# Fitting a nanobody to a polymer-forming cytoskeletal protein

A surface that mixes hydrophobic side chains with charged and polar ones presents a binder with a problem. Covering the hydrophobic groups releases water, but any polar group buried alongside them needs a new partner. Here that surface belonged to a polymer-forming cytoskeletal family protein from Borreliaceae, possibly a single domain of it, and the binder was a 120-residue nanobody.

Target sequence: MPVNIVDSYKWDCKLDSSLTFRGKLKFEGTLYLDSSFEGEISSKGGVLFIGKNSKVITNVVICDTLIVEGILKGNVNAASKVYLNSGCKIYGDVKTKKIFINDNIIFDGKCEMIKSNEIVDLFSFTVSQIKDTLQ

Starting nanobody: DVQLVESGGGLVQPGGSLRLSCAASGDIRRINDMGWYRQAPGKQRELVATIIGKRFIYYADSVKGRFTISRDNAKNTVYLQMNSLRPEDTAVYYCNADTRYSSGDSLEYWGQGTLVTVSS

This is the structural model for those sequences.
């Protein structure tokens, strides 16, 4: 069930601290969550921001990019990146390609890094070359 | 193919300011994240600031309050305003961009780097 909050020009959807939500949340695009939530959160290509006032209890968060400033209890499967901002607390395992960790955080869990055979093209070799080799 | 061109590095005294620019060209429609890394002599390259998904801004703790990242979407240019510079900010600063493709692949692109020296 999508949840729409239309008070922030910087966000596709925002849930602030005045809301408590329990259930399954599937979203596209960008979601700013700054409230209590219990349940499942998924987005195949989405960006999830867990704000300072958020306490999220979940089995797993599935997204592309996760940014955490609040409290997350549960596992994370972020396809690309996780950013752990100062003051955040994570209790659970994190699976991602890249993780960026600021000071003054709690991370109690395992971190599994997904290595990919990404080609960094500093010499103008291209996405079409990569796509040809992946078929 | 994406090309990144940095400018704005130089020598500055402690407490001074510099503004770095990074212009992106080529197949820029797939760029999702753009930002700045730096590498000081003898140290690992570290993330300084990035704009993620065109809306989210991340700063490393060491630069919060002193550096400001911004983007001009019309020019596909990312700026790093560096204020209150310290000798420990001395590094080569690299522009970085990530792409997203429907196949699930992603590619990173790097600029050539621009040297920032903070010294009296």

All structures and outcomes were computed, by predicting each complex and evaluating its interface, and none was measured. Residues are numbered sequentially along each chain, without an antibody numbering scheme. Each variant was made from, and compared with, the best design so far, called the parent. The starting nanobody had no reliably predicted position on the target.

## 1. F56Q and S106T

Pairing F56Q in CDR2 with S106T in CDR3 was computed to be unfavorable. The first mutation exchanged an aromatic ring for a polar amide, and the second added a methyl group. Neither parent nor variant docked convincingly, so no contact could account for the difference.

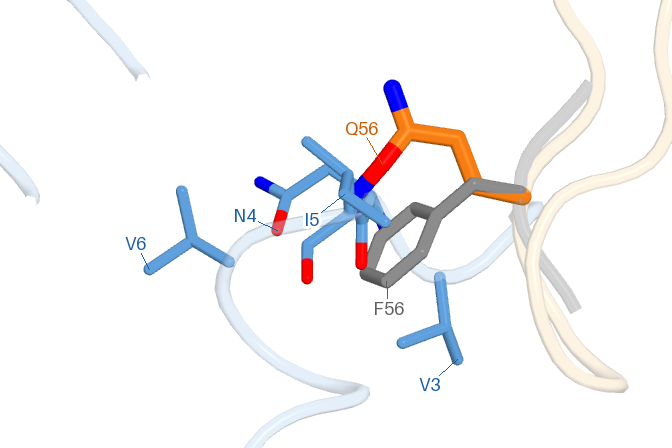
F56Q near target Val3, Asn4, Ile5 and Val6, with the old binder overlaid on the new pose, the old side chain gray, the new one orange and target residues blue. Only one of the repeated predictions is pictured each time, with dashes for its possible hydrogen bonds; the text follows the consensus of the predictions, so the two can differ.

## 2. Y58R and Y101N

The calculation disfavored Y58R with Y101N. CDR2 and CDR3 each gave up an aromatic ring, for a positive charge and a small amide respectively. The binding geometry remained uncertain, and the parent was kept.

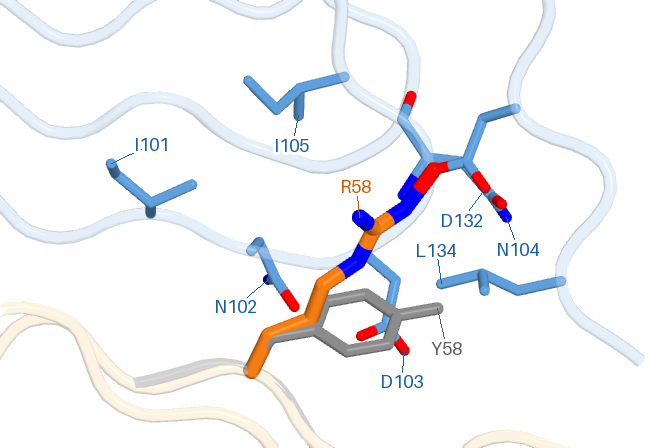
Y58R near target Ile101, Asn102, Asp103 and Asn104, with the old binder overlaid on the new pose.

## 3. Y59E, Y101R and D105A

Y59E in CDR2, with Y101R and D105A in CDR3, was also computed to be unfavorable. Two tyrosines became charged and an aspartate lost its carboxylate, but this redistribution of charge produced no dependable complex to interpret.

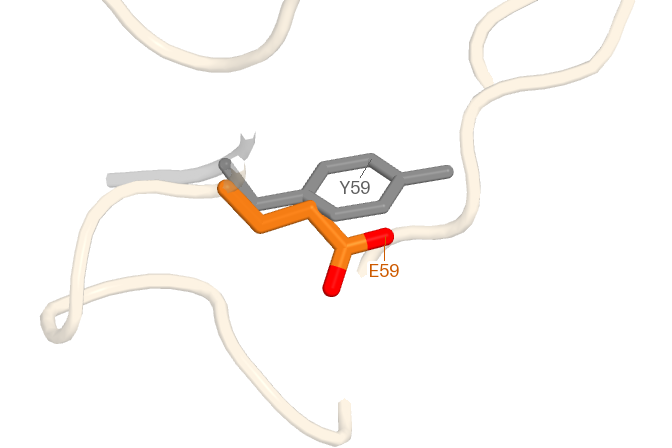
Y59E, with no target residue close enough to be drawn.

## 4. F56S, Y58K and S106N

The combination of F56S, Y58K and S106N was disfavored by the calculation. It made CDR2 more polar and placed an amide in CDR3. Docking was still unresolved, and the starting sequence remained the parent.

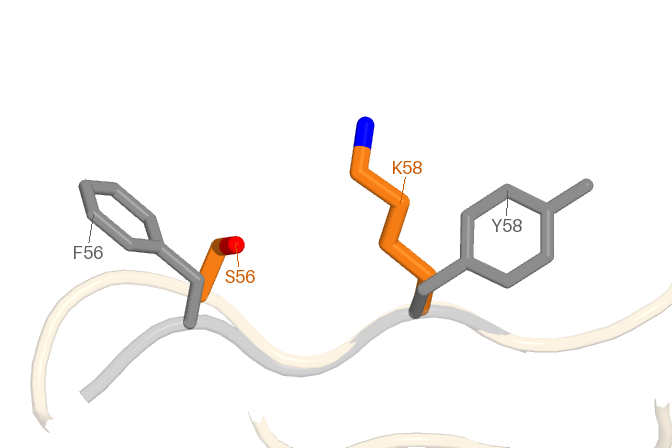
Y58K and F56S, with the old binder overlaid on the new pose and no target residue close enough to be drawn.

## 5. I57P and Y58W

The adjacent CDR2 mutations I57P and Y58W were computed to be strongly favorable, and this variant became the parent. A well-defined complex appeared for the first time. Binder Pro57 rested against Ile5 in a target helix, while Trp58 lay against Tyr83 in a target strand and hydrogen-bonded to target Asn85.

Proline restricts the backbone and may have held the loop in a suitable shape. Tryptophan offers a broad ring and a hydrogen-bond donor, a plausible match for an aromatic residue beside an amide. Because the mutations arrived together, neither could take the credit alone.

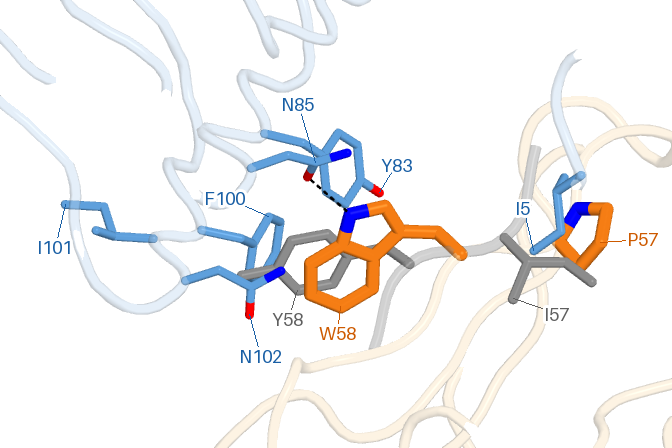
Y58W and I57P with target Ile5, Tyr83, Asn85 and Phe100.

## 6. W58Y and S106T

The calculation disfavored W58Y combined with S106T. Binder Tyr58 still touched target Tyr83 and Asn85, but its hydrogen bond went to target Asn102 instead of Asn85. In CDR3, Ser106 had hydrogen-bonded to target Lys97, whereas Thr106 only grazed Lys97 and Ser80.

Either change could have been responsible, and both were discarded. That a defined complex survived with tyrosine restored suggested that Pro57 helped to establish it.

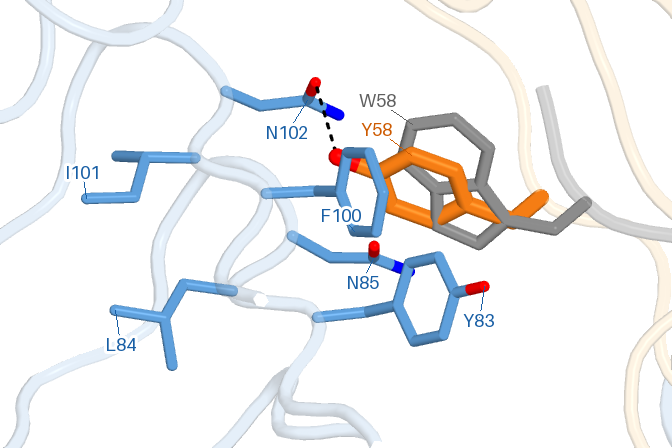
W58Y with target Tyr83, Asn85, Phe100 and Asn102.

## 7. Y59W and S106G

Y59W with S106G was computed to be essentially neutral, so the parent stayed. Binder Tyr59 had leaned on target Ile5, while Trp59 made a backbone hydrogen bond to target Asn102. Gly106, having no hydroxyl, lost the hydrogen bond to target Lys97.

The nanobody also shifted. Its Arg100 traded a hydrogen bond with target Ser80 for one with the Gly45 backbone, and its Gly104 lost a backbone bond to Lys97. Binder Tyr101 gained contact with target Ala79 and a backbone bond to Ser80. Gains and losses apparently balanced.

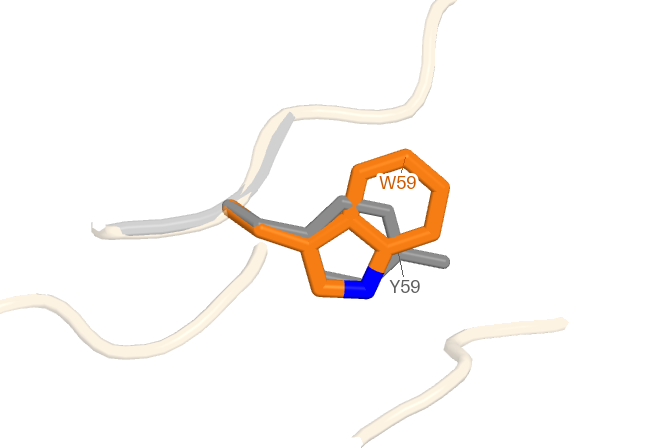
Y59W, with the old binder overlaid on the new pose and no target residue close enough to be drawn.

## 8. I52L and R55W

Together, I52L and R55W in CDR2 were computed to be strongly unfavorable, and the complex could no longer be placed reliably. In the parent, Ile52 had nestled against target Ile67 and Tyr83. Binder Arg55 had engaged a target loop, lying along Tyr9, hydrogen-bonding to Tyr9 and the Lys10 backbone, and forming a salt bridge with Asp12.

Tryptophan cannot supply that ion pair, which makes R55W a likely culprit, although leucine's different branching may also have spoiled the fit.

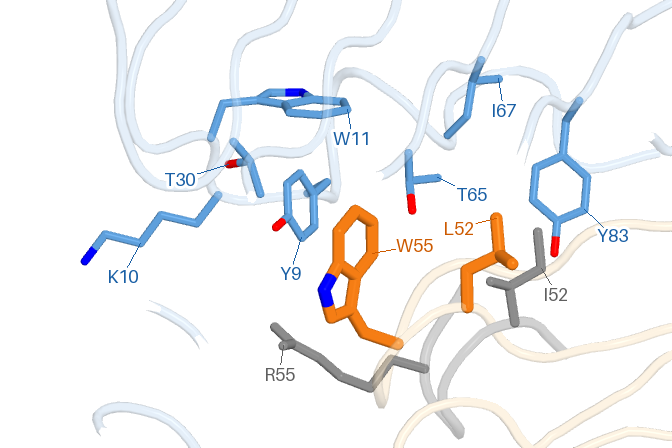
R55W and I52L with target Tyr9, Lys10, Trp11, Ile67 and Tyr83.

## 9. D33L, R100Y, G104L and S106T

The calculation strongly disfavored D33L in CDR1 joined to R100Y, G104L and S106T in CDR3. No credible docking remained. The parent's Asp33 had formed a salt bridge with target Lys81, and its Arg100 had paired with target Asp64 while hydrogen-bonding to Ser80. Binder Gly104, through its backbone, and Ser106 had both bonded to target Lys97.

Uncharged replacements could not preserve the salt bridges. This probably contributed, but the four mutations could not be judged separately.

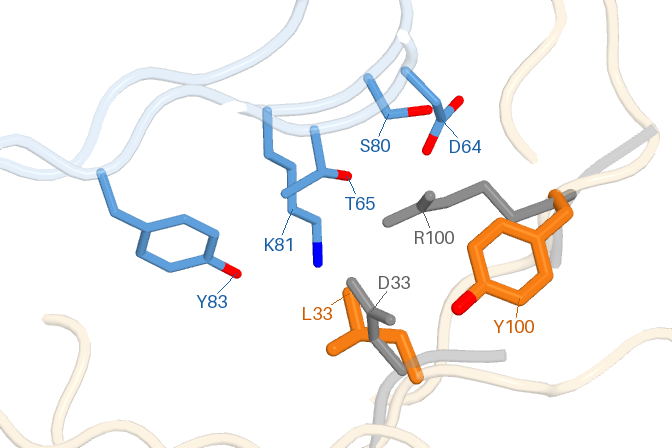
R100Y and D33L with target Asp64, Ser80 and Lys81, the variant overlaid on the parent's pose.

## 10. T50R and F56I

T50R and F56I, both in CDR2, were strongly disfavored by the calculation, again leaving the geometry undefined. Binder Thr50 had sat against target Tyr83, and Phe56 had touched a hydrophobic cluster of target Ile5, Tyr9, Trp11, Phe49 and Ile67.

Arginine may have been too long for the threonine's place, and would have brought positive charge near target Lys81. Isoleucine kept position 56 hydrophobic but changed its shape. This variant alone could not distinguish those effects.

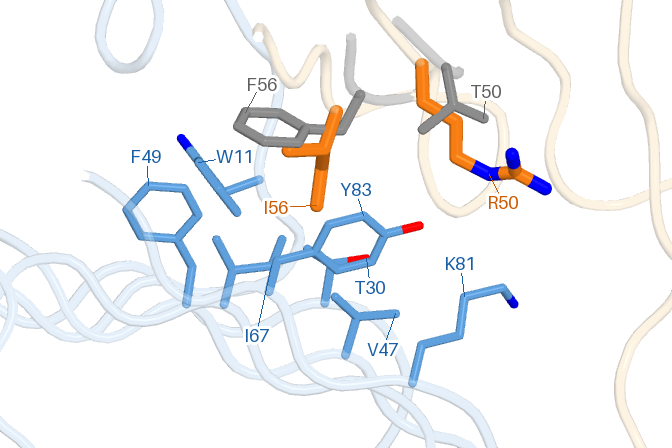
F56I and T50R with target Trp11, Phe49, Ile67, Lys81 and Tyr83.

## 11. P57S, W58P, G104S and D105N

A variant carrying P57S, W58P, G104S and D105N was computed to be highly unfavorable and had no trustworthy binding geometry. It removed the proline that met target Ile5 and the indole that met Tyr83 and Asn85. In CDR3 it altered Gly104, whose backbone had bonded to target Lys97, and Asp105, which had only brushed Lys97 and Asn117.

Losing the CDR2 pair that first gave a defined complex was the simplest explanation, though the CDR3 mutations may have added to the cost.

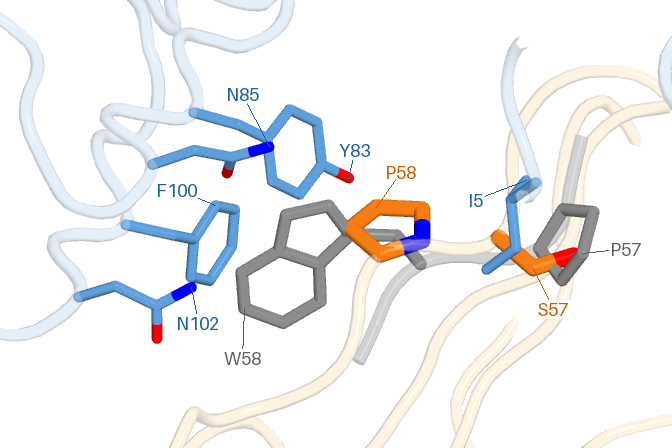
W58P and P57S with target Ile5, Tyr83 and Asn85, the variant overlaid on the parent's pose.

## 12. I28T, R100K and S103P

The calculation favored I28T in CDR1 with R100K and S103P in CDR3, and all three were carried forward. Binder positions 28 and 103 had no persistent target contact before or after. Lys100 gave up arginine's salt bridge with target Asp64 and its contacts with Ser80, instead resting against Asp64 and hydrogen-bonding to the Gly45 backbone.

As the nanobody moved, its Asp98 gained a salt bridge with target Lys98, and its Tyr101 reached Ala79 and Ser80, while Gly104 lost its bond to Lys97. The benefit may have come from this repositioning, since the mutated residues' own contacts did not explain it.

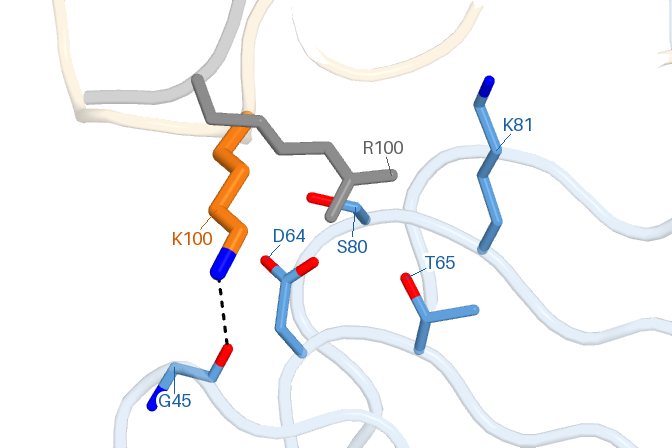
R100K with target Gly45, Asp64 and Ser80.

## 13. F56I

On its own, F56I was computed to be favorable, giving a new parent. In this background binder Phe56 lay against target Trp11, and Ile56 did the same. Elsewhere, framework Asp61 gained a hydrogen bond to target Ser86.

The more compact side chain may have let the surfaces settle together. The result also pointed to T50R as the main liability in variant 10, although the parent had changed in between.

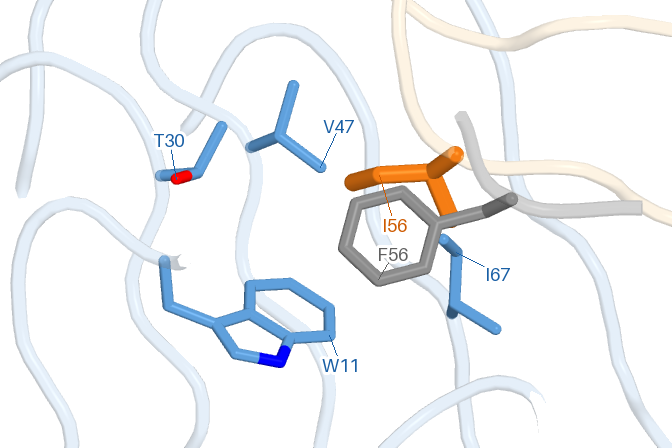
F56I with target Trp11, Thr30, Val47 and Ile67.

## 14. I31L, G53A, D98E and E108D

Four conservative mutations, I31L, G53A, D98E and E108D, were favored by the calculation and entered the parent together. CDR1 position 31 still made no lasting contact, and the new methyl of Ala53 in CDR2 just reached target Val47. In CDR3, Asp98 had paired with target Lys81 and Lys98, whereas Glu98 paired only with Lys81. Asp108 preserved the glutamate's salt bridge to target Lys98.

The nanobody shifted again. Its Lys100 exchanged its earlier contacts for a salt bridge with target Asp64 and a hydrogen bond to Ser80. Binder Pro103 met target Lys44, and Tyr101 left Ala79. Adjusting the reach of the carboxylates may have seated CDR3 better, but no mutation was isolated.

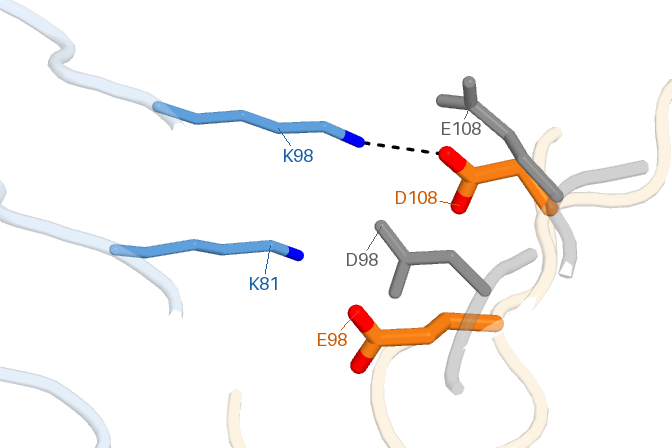
D98E and E108D with target Lys81 and Lys98.

## 15. G104K

The single CDR3 mutation G104K was disfavored by the calculation. The backbone of binder Gly104 had hydrogen-bonded to target Asp64, Ser80 and Lys97, and with lysine only the Lys97 bond survived. Binder Pro103 also lost touch with target Gly45, although Ile52 gained contact with Val47.

Glycine probably allowed a close approach or backbone conformation that lysine could not match, and it was retained.

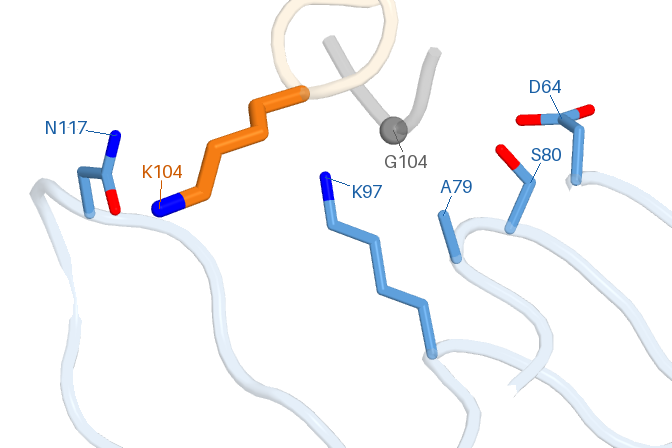
G104K with target Asp64, Ser80 and Lys97.

## 16. T50D and I56L

T50D with I56L was computed to be unfavorable, and neither mutation was kept. Where binder Thr50 had rested on target Tyr83, Asp50 hydrogen-bonded to it and formed a salt bridge with Lys81. However, Leu56 lost the contacts Ile56 had made with target Trp11 and Thr30, and only skimmed Val47. Binder Pro57 left target Tyr9, while Trp58 gained contact with Asn102.

The new polar bonds apparently did not repay the lost packing or the cost of desolvating a carboxylate.

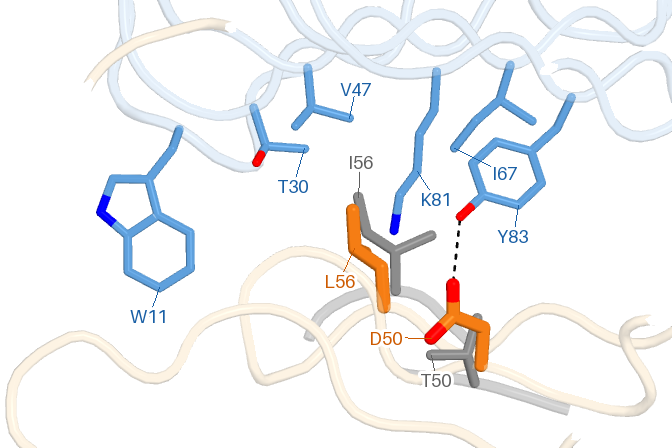
I56L and T50D with target Trp11, Thr30, Val47, Lys81 and Tyr83.

## What the target asks of a binder

The best design was variant 14. It was computed to be far more favorable than the start and had a confidently predicted interface.

Final nanobody: DVQLVESGGGLVQPGGSLRLSCAASGDTRRLNDMGWYRQAPGKQRELVATIIAKRIPWYADSVKGRFTISRDNAKNTVYLQMNSLRPEDTAVYYCNAETKYSPGDSLDYWGQGTLVTVSS

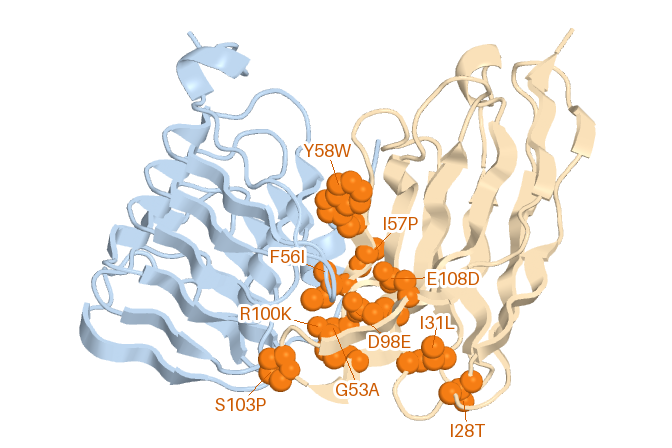
The final complex, with the target pale blue, the binder pale orange and side chains that differ from the start shown as orange spheres.

The predictions favored a closely fitted, largely hydrophobic CDR2. Binder Thr50 and Ile52 covered target Tyr83, with Ile52 also reaching Ile67. The β-branched Ile56 met target Trp11 and Thr30, and the rigid Pro57 met Ile5 and Tyr9. Binder Trp58 spanned target Tyr83 and Phe100 and hydrogen-bonded to Asn85. Nearby, framework Leu47 touched target Phe100, while the Tyr59 backbone and Asp61 bonded to target Asn102.

Around this core, the predictions favored complementary charges: binder Asp33 and Glu98 for target Lys81, Asp108 for target Lys98, and the basic Arg55 and Lys100 for target Asp12 and Asp64 respectively. Binder position 104 was best left as glycine, with its backbone free to bond to the target.

The calculations argued against lysine at binder position 104. Less decisively, because the mutations came in groups, they argued against a charge at 50, leucine at 52 or 56, replacing Pro57 and Trp58, and removing the charges at 33, 55 and 100.